# Tuning a minibinder against a Reyranella HEPN domain protein

The target is a HEPN domain-containing protein from Reyranella sp., and the binder is a three-helix design of 69 residues.

Target sequence: MASEPATAWLAVVDDDLRQVVNNLHGPLPSLAGAAYHCQQAAEKLVKAVLVETRIAFPKTHDIGALIGLLPASHPLKTKLADLAKLTPYGVAYRYPAEDIWELPSTATIETWKVVIEEIRQSL

Starting binder: MTKYVEALPDPGEDIETIKAYVSYLETLRDYFAERAEKAKARGDDARYARVYKVYRALDELVRYWRSKL

Predicted starting complex, target first:
């Protein structure tokens, strides 16, 4: 059962996961919005794990750097590591029209969402 | 300076925050380096030029903020 401080982070993860669904399958779909909220969910999920592990972390959006703070033996470290590639999408939602993106497919975002959900449910 | 780079936060003056920011910028730079290489390999010169400018701006920021450590 998650600690009280980790529970606050996990509530925000749950909200971001709902926004991924809304951006993939809602009335106004947006791949950029889905990727953004997937990045937000992943970042906050790692922060929740760090809080549960009692590890302090600096202000950053770099998911890989956050995962790097976990001990090598942490049972979730390898599974979380797959989410580090989401880091660039933290601002994609705001500037989708610059033609600098090759946004992930719906299928790819669904895969990331499933990984986040599986880890979320184990906490 | 592209709109992507302009949207990035300013880390302030705290050394640990600056270290984390450099790591974040390096992650972003490497992502756009890969995107630029893919555009070049496909012969998409217009996309290559736009993505390369983002890569260069990020590399300049890496060098600048690394110098503050």
């Amino acid at each position: 059962m998650a600690s009280e401080p980790a529970t606050a982070w996990l509530a925000v993860v749950d909200d971001d996961l709902r926004q991924v669904v809304n951006n993939l399958h809602g009335p106004l779909p947006s791949l950029a919005g889905a990727a953004y909220h997937c990045q937000q969910a992943a970042e906050k999920l790692v922060k929740a794990v760090l809080v549960e592990t009692r590890i302090a972390f600096p202000k950053t959006h770099d998911i890989g750097a956050l995962i790097g703070l976990l001990p090598a033996s942490h049972p979730l470290k390898t599974k979380l590591a797959d989410l580090a590639k989401l880091t660039p999408y933290g601002v994609a939602y705001r500037y989708p029209a610059e033609d600098i993106w090759e946004l992930p497919s719906t299928a790819t975002i669904e895969t990331w969402k499933v990984v986040i959900e599986e880890i979320r449910q184990s906490l | 300076m592209t709109k992507y780079v302009e949207a990035l936060p300013d880390p302030g003056e705290d050394i640990e925050t600056i270290k984390a920011y450099v790591s974040y910028l390096e992650t972003l730079r490497d992502y756009f380096a890969e995107r630029a290489e893919k555009a070049k390999a496909r012969g998409d010169d217009a996309r290559y030029a736009r993505v390369y400018k983002v890569y260069r701006a990020l590399d300049e920021l890496v060098r600048y903020w690394r110098s503050k450590l």

The site consists mostly of loops. Target residues P58 to D62 form a largely polar edge, T87 to Y89 provide a helical patch, and a loop running from V91 to E102 mixes hydrophobic side chains with acidic ones.

All structures and binding effects here are computed, not measured. Each mutant is built on and compared with the current lead, the best design so far.

## 1. K3R

Binder K3, in helix 1, lies against target Y95 and E98, with a backbone hydrogen bond to E98. The K3R mutant is predicted to bind about as strongly as the starting design, which remains the lead. Arginine touches both neighbors, although that hydrogen bond is lost, as is one from binder Y31 to target Y89. Either long, positive side chain seems acceptable.

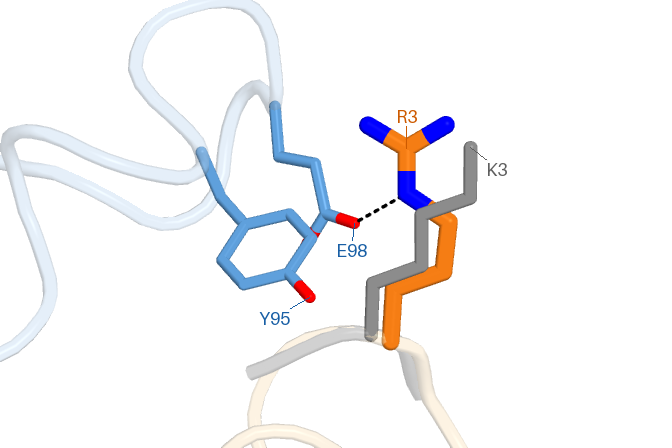
K3R beside target Y95 and E98, with the old side chain gray, the new one orange and target residues blue. Here and below, any dashes link polar atoms that lie close in one sampled model; the text follows the consensus of the predictions, so the two can differ.

## 2. T17W

Binder T17, in helix 2, only grazes target K59. After T17W, the predicted affinity is lower, and threonine stays. The mutant cannot be placed reliably on the target, so crowding by the large indole ring is only a guess.

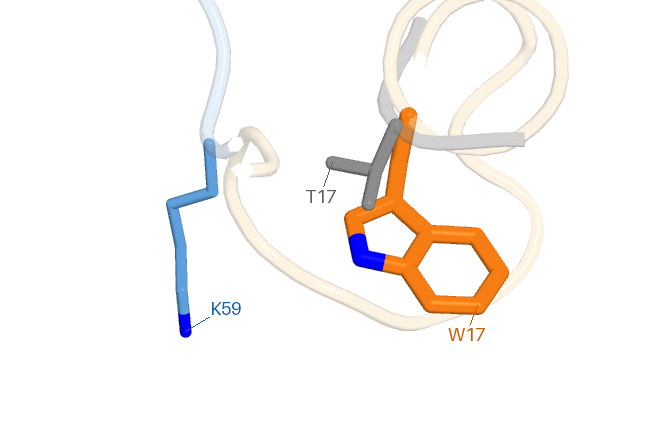
T17W laid onto the earlier design's pose, beside target K59.

## 3. Y4M+F32H

In helix 1, binder Y4 hydrogen-bonds to the backbone of target P88 and touches V91, I100 and W101. Binder F32, in helix 2, also meets I100. Carrying Y4M+F32H, the binder forms a weaker modelled interaction than the current lead. No dependable pose emerges. Replacing two large rings may leave the hydrophobic loop poorly covered, but their effects cannot be separated.

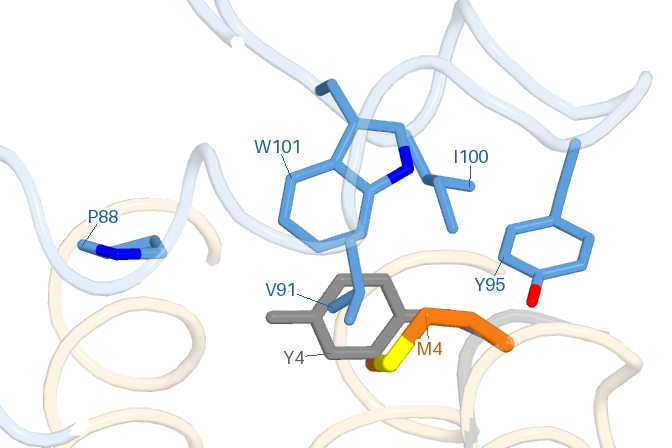
Y4M with target P88, V91, Y95, I100 and W101.

## 4. K3R+F32A

Binder K3 touches target Y95 and E98, while F32 rests on target I100. In predicted binding, K3R+F32A is on par with the current lead and is not adopted. R3 keeps only Y95, while binder A32 and R35 meet target W101. The ring at position 32 appears dispensable, perhaps because other contacts compensate.

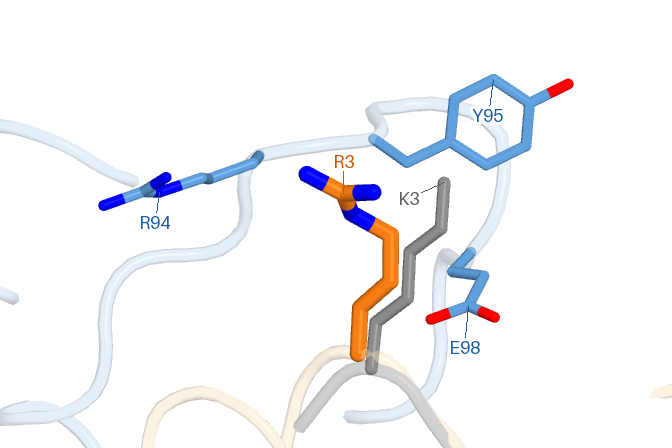
K3R with target R94, Y95 and E98.

## 5. Y31F

Binder Y31, in helix 2, sits against target P88 and hydrogen-bonds to Y89. Y31F is predicted to leave binding about the same, so tyrosine stays. Phenylalanine lacks the hydrogen bond but keeps P88 and adds target W101, while binder R47 gains a salt bridge to target E102. The ring probably matters more than its hydroxyl.

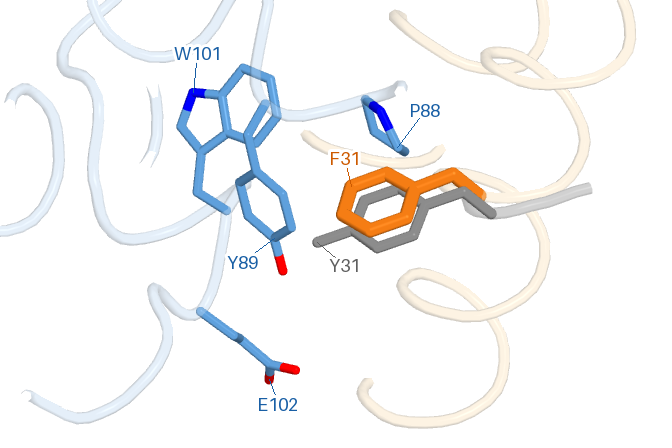
Y31F with target P88, Y89, W101 and E102.

## 6. Y24F+L28E

In helix 2, binder Y24 contacts target H61, D62 and T87, and binder L28 covers T87 and P88. With Y24F+L28E, predicted binding suffers greatly, and the pair is dropped. The pose is uncertain. Burying a carboxylate where leucine sat could be costly, as could removing the tyrosine hydroxyl.

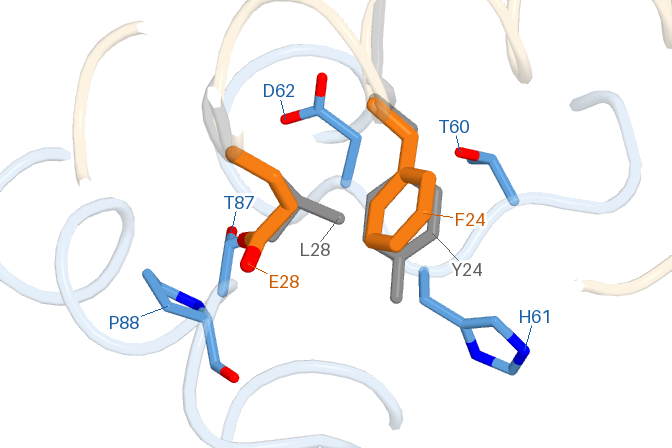
Y24F+L28E laid onto the earlier design's pose, with target T60, H61, D62, T87 and P88.

## 7. Y24W+V51F

Binder Y24 lies against target H61, D62 and T87, while V51, in binder helix 3, touches target I100. The Y24W+V51F mutant is expected to bind less strongly than the current lead. Its contacts cannot be read with confidence. Both side chains grow, and either might outgrow the available space.

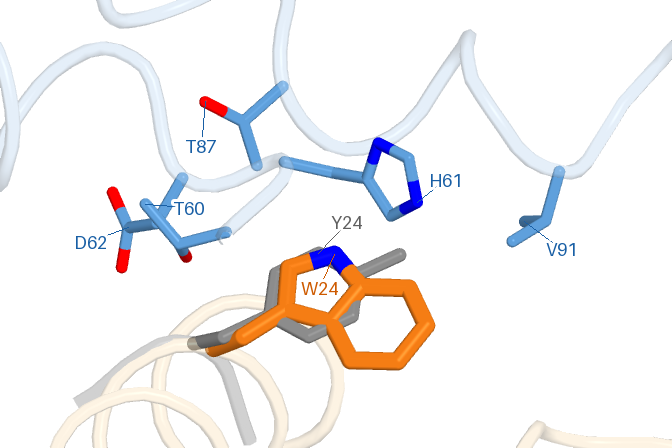
Y24W with target T60, H61, D62, T87 and V91.

## 8. A20G+F32Y

Binder A20 and F32, both in helix 2, touch target P58 and I100, respectively. After A20G+F32Y, the computed affinity is much lower, and neither is kept. There is no trustworthy pose to inspect. Glycine may loosen the helix, or the added hydroxyl may sit poorly in hydrophobic surroundings.

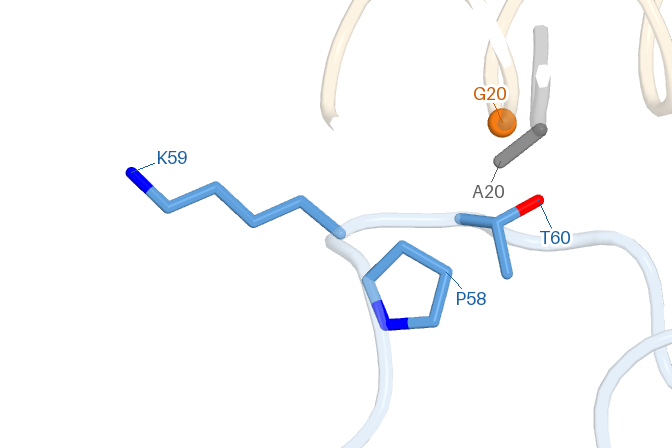
A20G with target P58, K59 and T60.

## 9. A20L+Y31I

Binder A20 meets target P58, and binder Y31 engages target P88 and Y89. Carrying A20L+Y31I, the binder forms a weaker predicted interaction than the current lead. Leucine still reaches P58 and isoleucine P88, but the binder shifts. Position 31 loses its hydrogen bond, binder S23 loses one to target D62, and binder Y4 leaves target I100. Either extra bulk at 20 or the missing ring at 31 could be responsible.

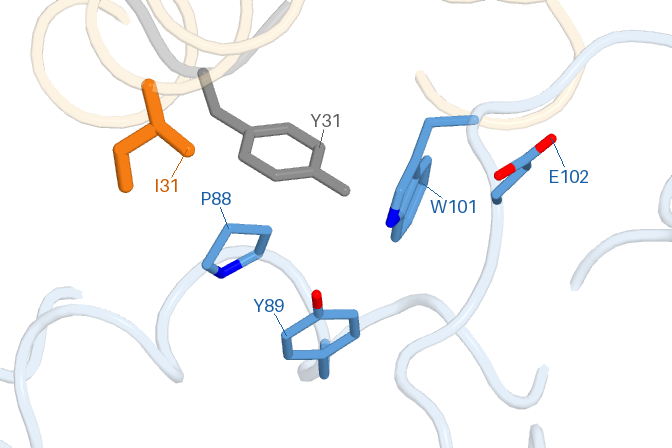
Y31I with target P88, Y89, W101 and E102.

## 10. K3R+T17D

Binder K3 contacts target Y95 and E98, and T17 hardly reaches target K59. In predicted binding, K3R+T17D is superior, and this mutant becomes the current lead. R3 touches Y95, while D17 settles against K59 and hydrogen-bonds to its backbone. The bond from binder S23 to target D62 disappears. Since K3R alone is neutral, T17D probably supplies the gain, with a short hydrogen-bond acceptor suiting this edge better than bulky tryptophan.

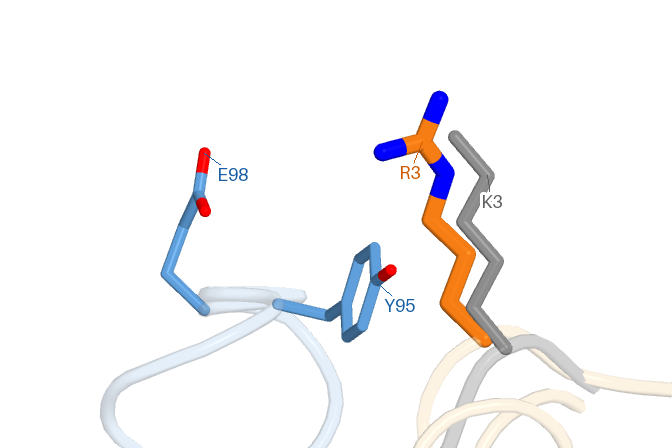
K3R with target Y95 and E98.

## 11. E6R

Binder E6, in helix 1, has no lasting contact with the target. E6R is predicted to weaken binding sharply, so glutamate stays. Arginine finds no steady partner either, yet the binder moves and its R3 leaves target Y95. Direct contacts do not explain so large a loss; the charge reversal may disturb how helix 1 sits.

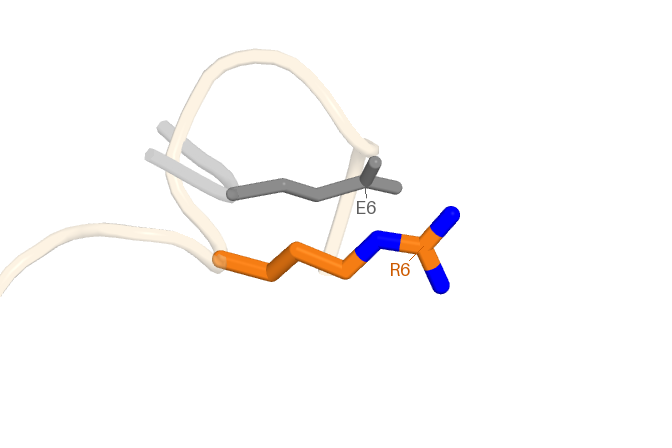
E6R, with no target residue close enough to draw.

## 12. Y31R

In the current lead, binder Y31 leans on target P88 and W101. With Y31R, modelled binding suffers badly, and the mutation is discarded. No clear pose is found. Given that phenylalanine is tolerated here, a flexible, charged chain is probably a poor substitute for an aromatic ring.

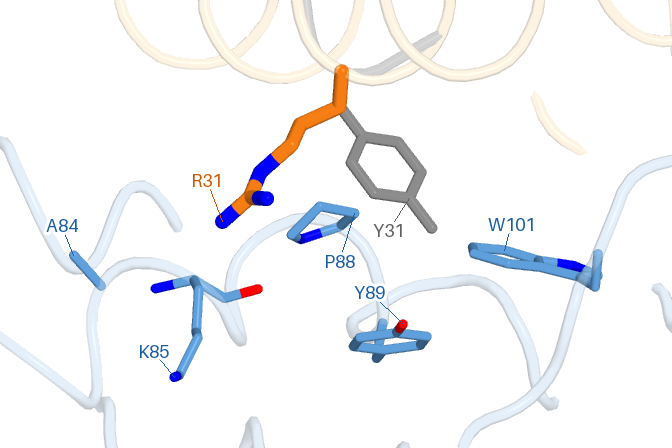
Y31R laid onto the earlier design's pose, with target A84, K85, P88, Y89 and W101.

## 13. A57E

Binder A57, in helix 3, makes no consistent target contact. The A57E mutant is predicted to bind more strongly than the current lead and replaces it. Glutamate also stays out of steady contact, so the interface offers no explanation. Longer-range electrostatics or an effect on the binder's own fold is possible.

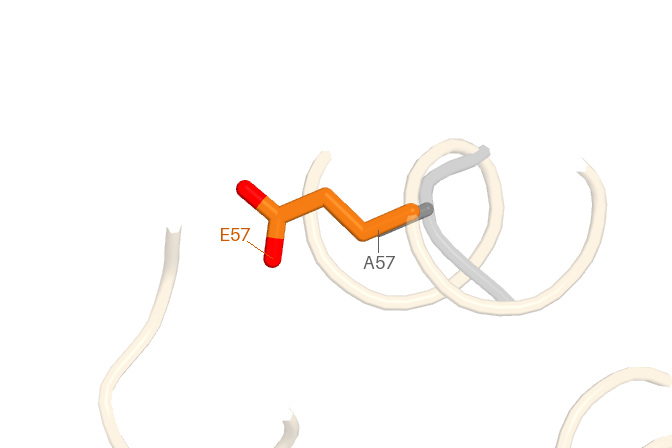
A57E, with no target residue near enough to show.

## 14. Y4F

Binder Y4 hydrogen-bonds to the backbone of target P88 and nestles among V91, I100 and W101. After Y4F, the predicted affinity is lower, and tyrosine is retained. Phenylalanine keeps those three hydrophobic contacts and gains a backbone hydrogen bond to target E98, but the bond to P88 is gone. The hydroxyl therefore seems to be a useful anchor.

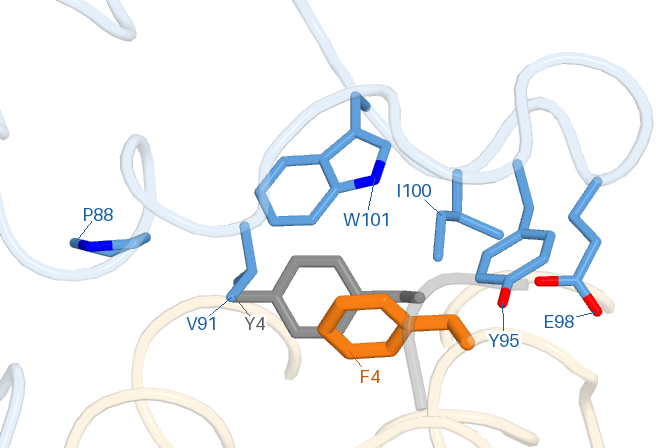
Y4F with target P88, V91, Y95, E98, I100 and W101.

## 15. Y24F+L28M

Binder Y24 touches target H61, D62 and T87, and binder L28 touches T87 and P88. Carrying Y24F+L28M, the binder forms a far weaker computed interaction than the current lead. F24 loses H61, M28 trades T87 for target W101, and binder Y4 loses its hydrogen bond to P88. Both mutants containing Y24F fare very poorly, which suggests the hydroxyl matters, but neither isolates it.

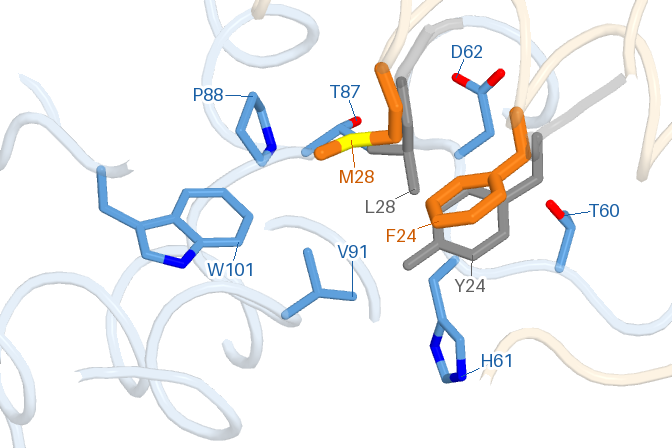
Y24F+L28M with target T60, H61, D62, T87, P88, V91 and W101.

## 16. L8I

Binder L8, in the loop after helix 1, rests against target V91. In predicted binding, L8I makes the binder superior to the current lead, and it is kept. Isoleucine still touches V91. Elsewhere, binder Y31 gains contact with target W101, and binder R50 exchanges its salt bridge with target D99 for a hydrogen bond to that residue's backbone. Branching closer to the main chain may seat the binder's loop better.

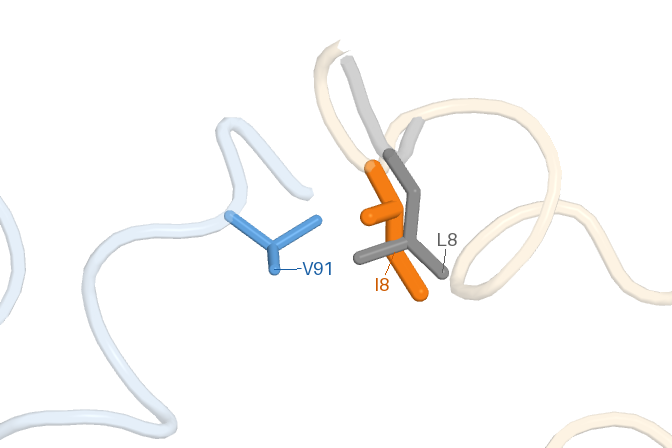
L8I beside target V91.

## The resulting design

The best design carries K3R+L8I+T17D+A57E. It is predicted to bind far better than the start, with a confidently modelled interface.

Final binder: MTRYVEAIPDPGEDIEDIKAYVSYLETLRDYFAERAEKAKARGDDARYARVYKVYRELDELVRYWRSKL

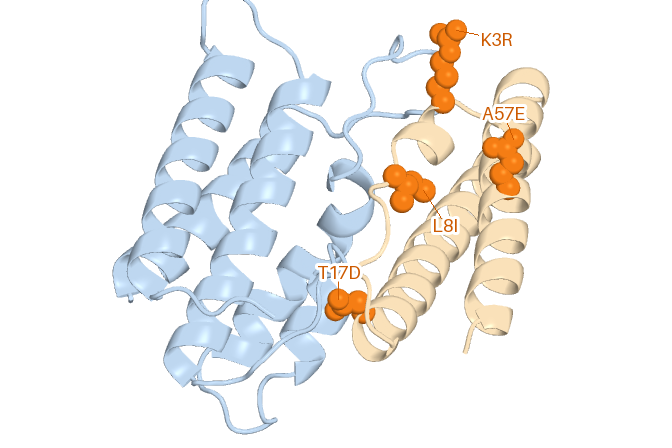
The final complex, with the target pale blue, the binder pale orange and side chains that differ from the start as orange spheres.

## What this target wants

The predictions favor an aromatic and aliphatic center. Binder position 4 prefers tyrosine, which covers the target's hydrophobic loop while bonding to the backbone of P88. Position 31 takes tyrosine or phenylalanine against target P88 and W101. Binder Y24 and L28 are best kept together over target H61, D62, T87 and P88. Binder F32, V51 and V54 surround target I100, though the ring at 32 seems optional.

Around this center, they favor isoleucine at 8 against target V91, aspartate at 17 beside target K59, and glutamate at the noncontacting positions 6 and 57. Position 3 accepts lysine or arginine. Binder R35, R42, R47 and R50 meet the acidic target residues E98, D99 and E102, although no mutant tests them.

The predictions argue against tryptophan at 17, arginine at 6 or 31, and removing the hydroxyl at 4. Replacing A20, Y24, L28 or V51 also looks risky, but that evidence comes only from paired mutations.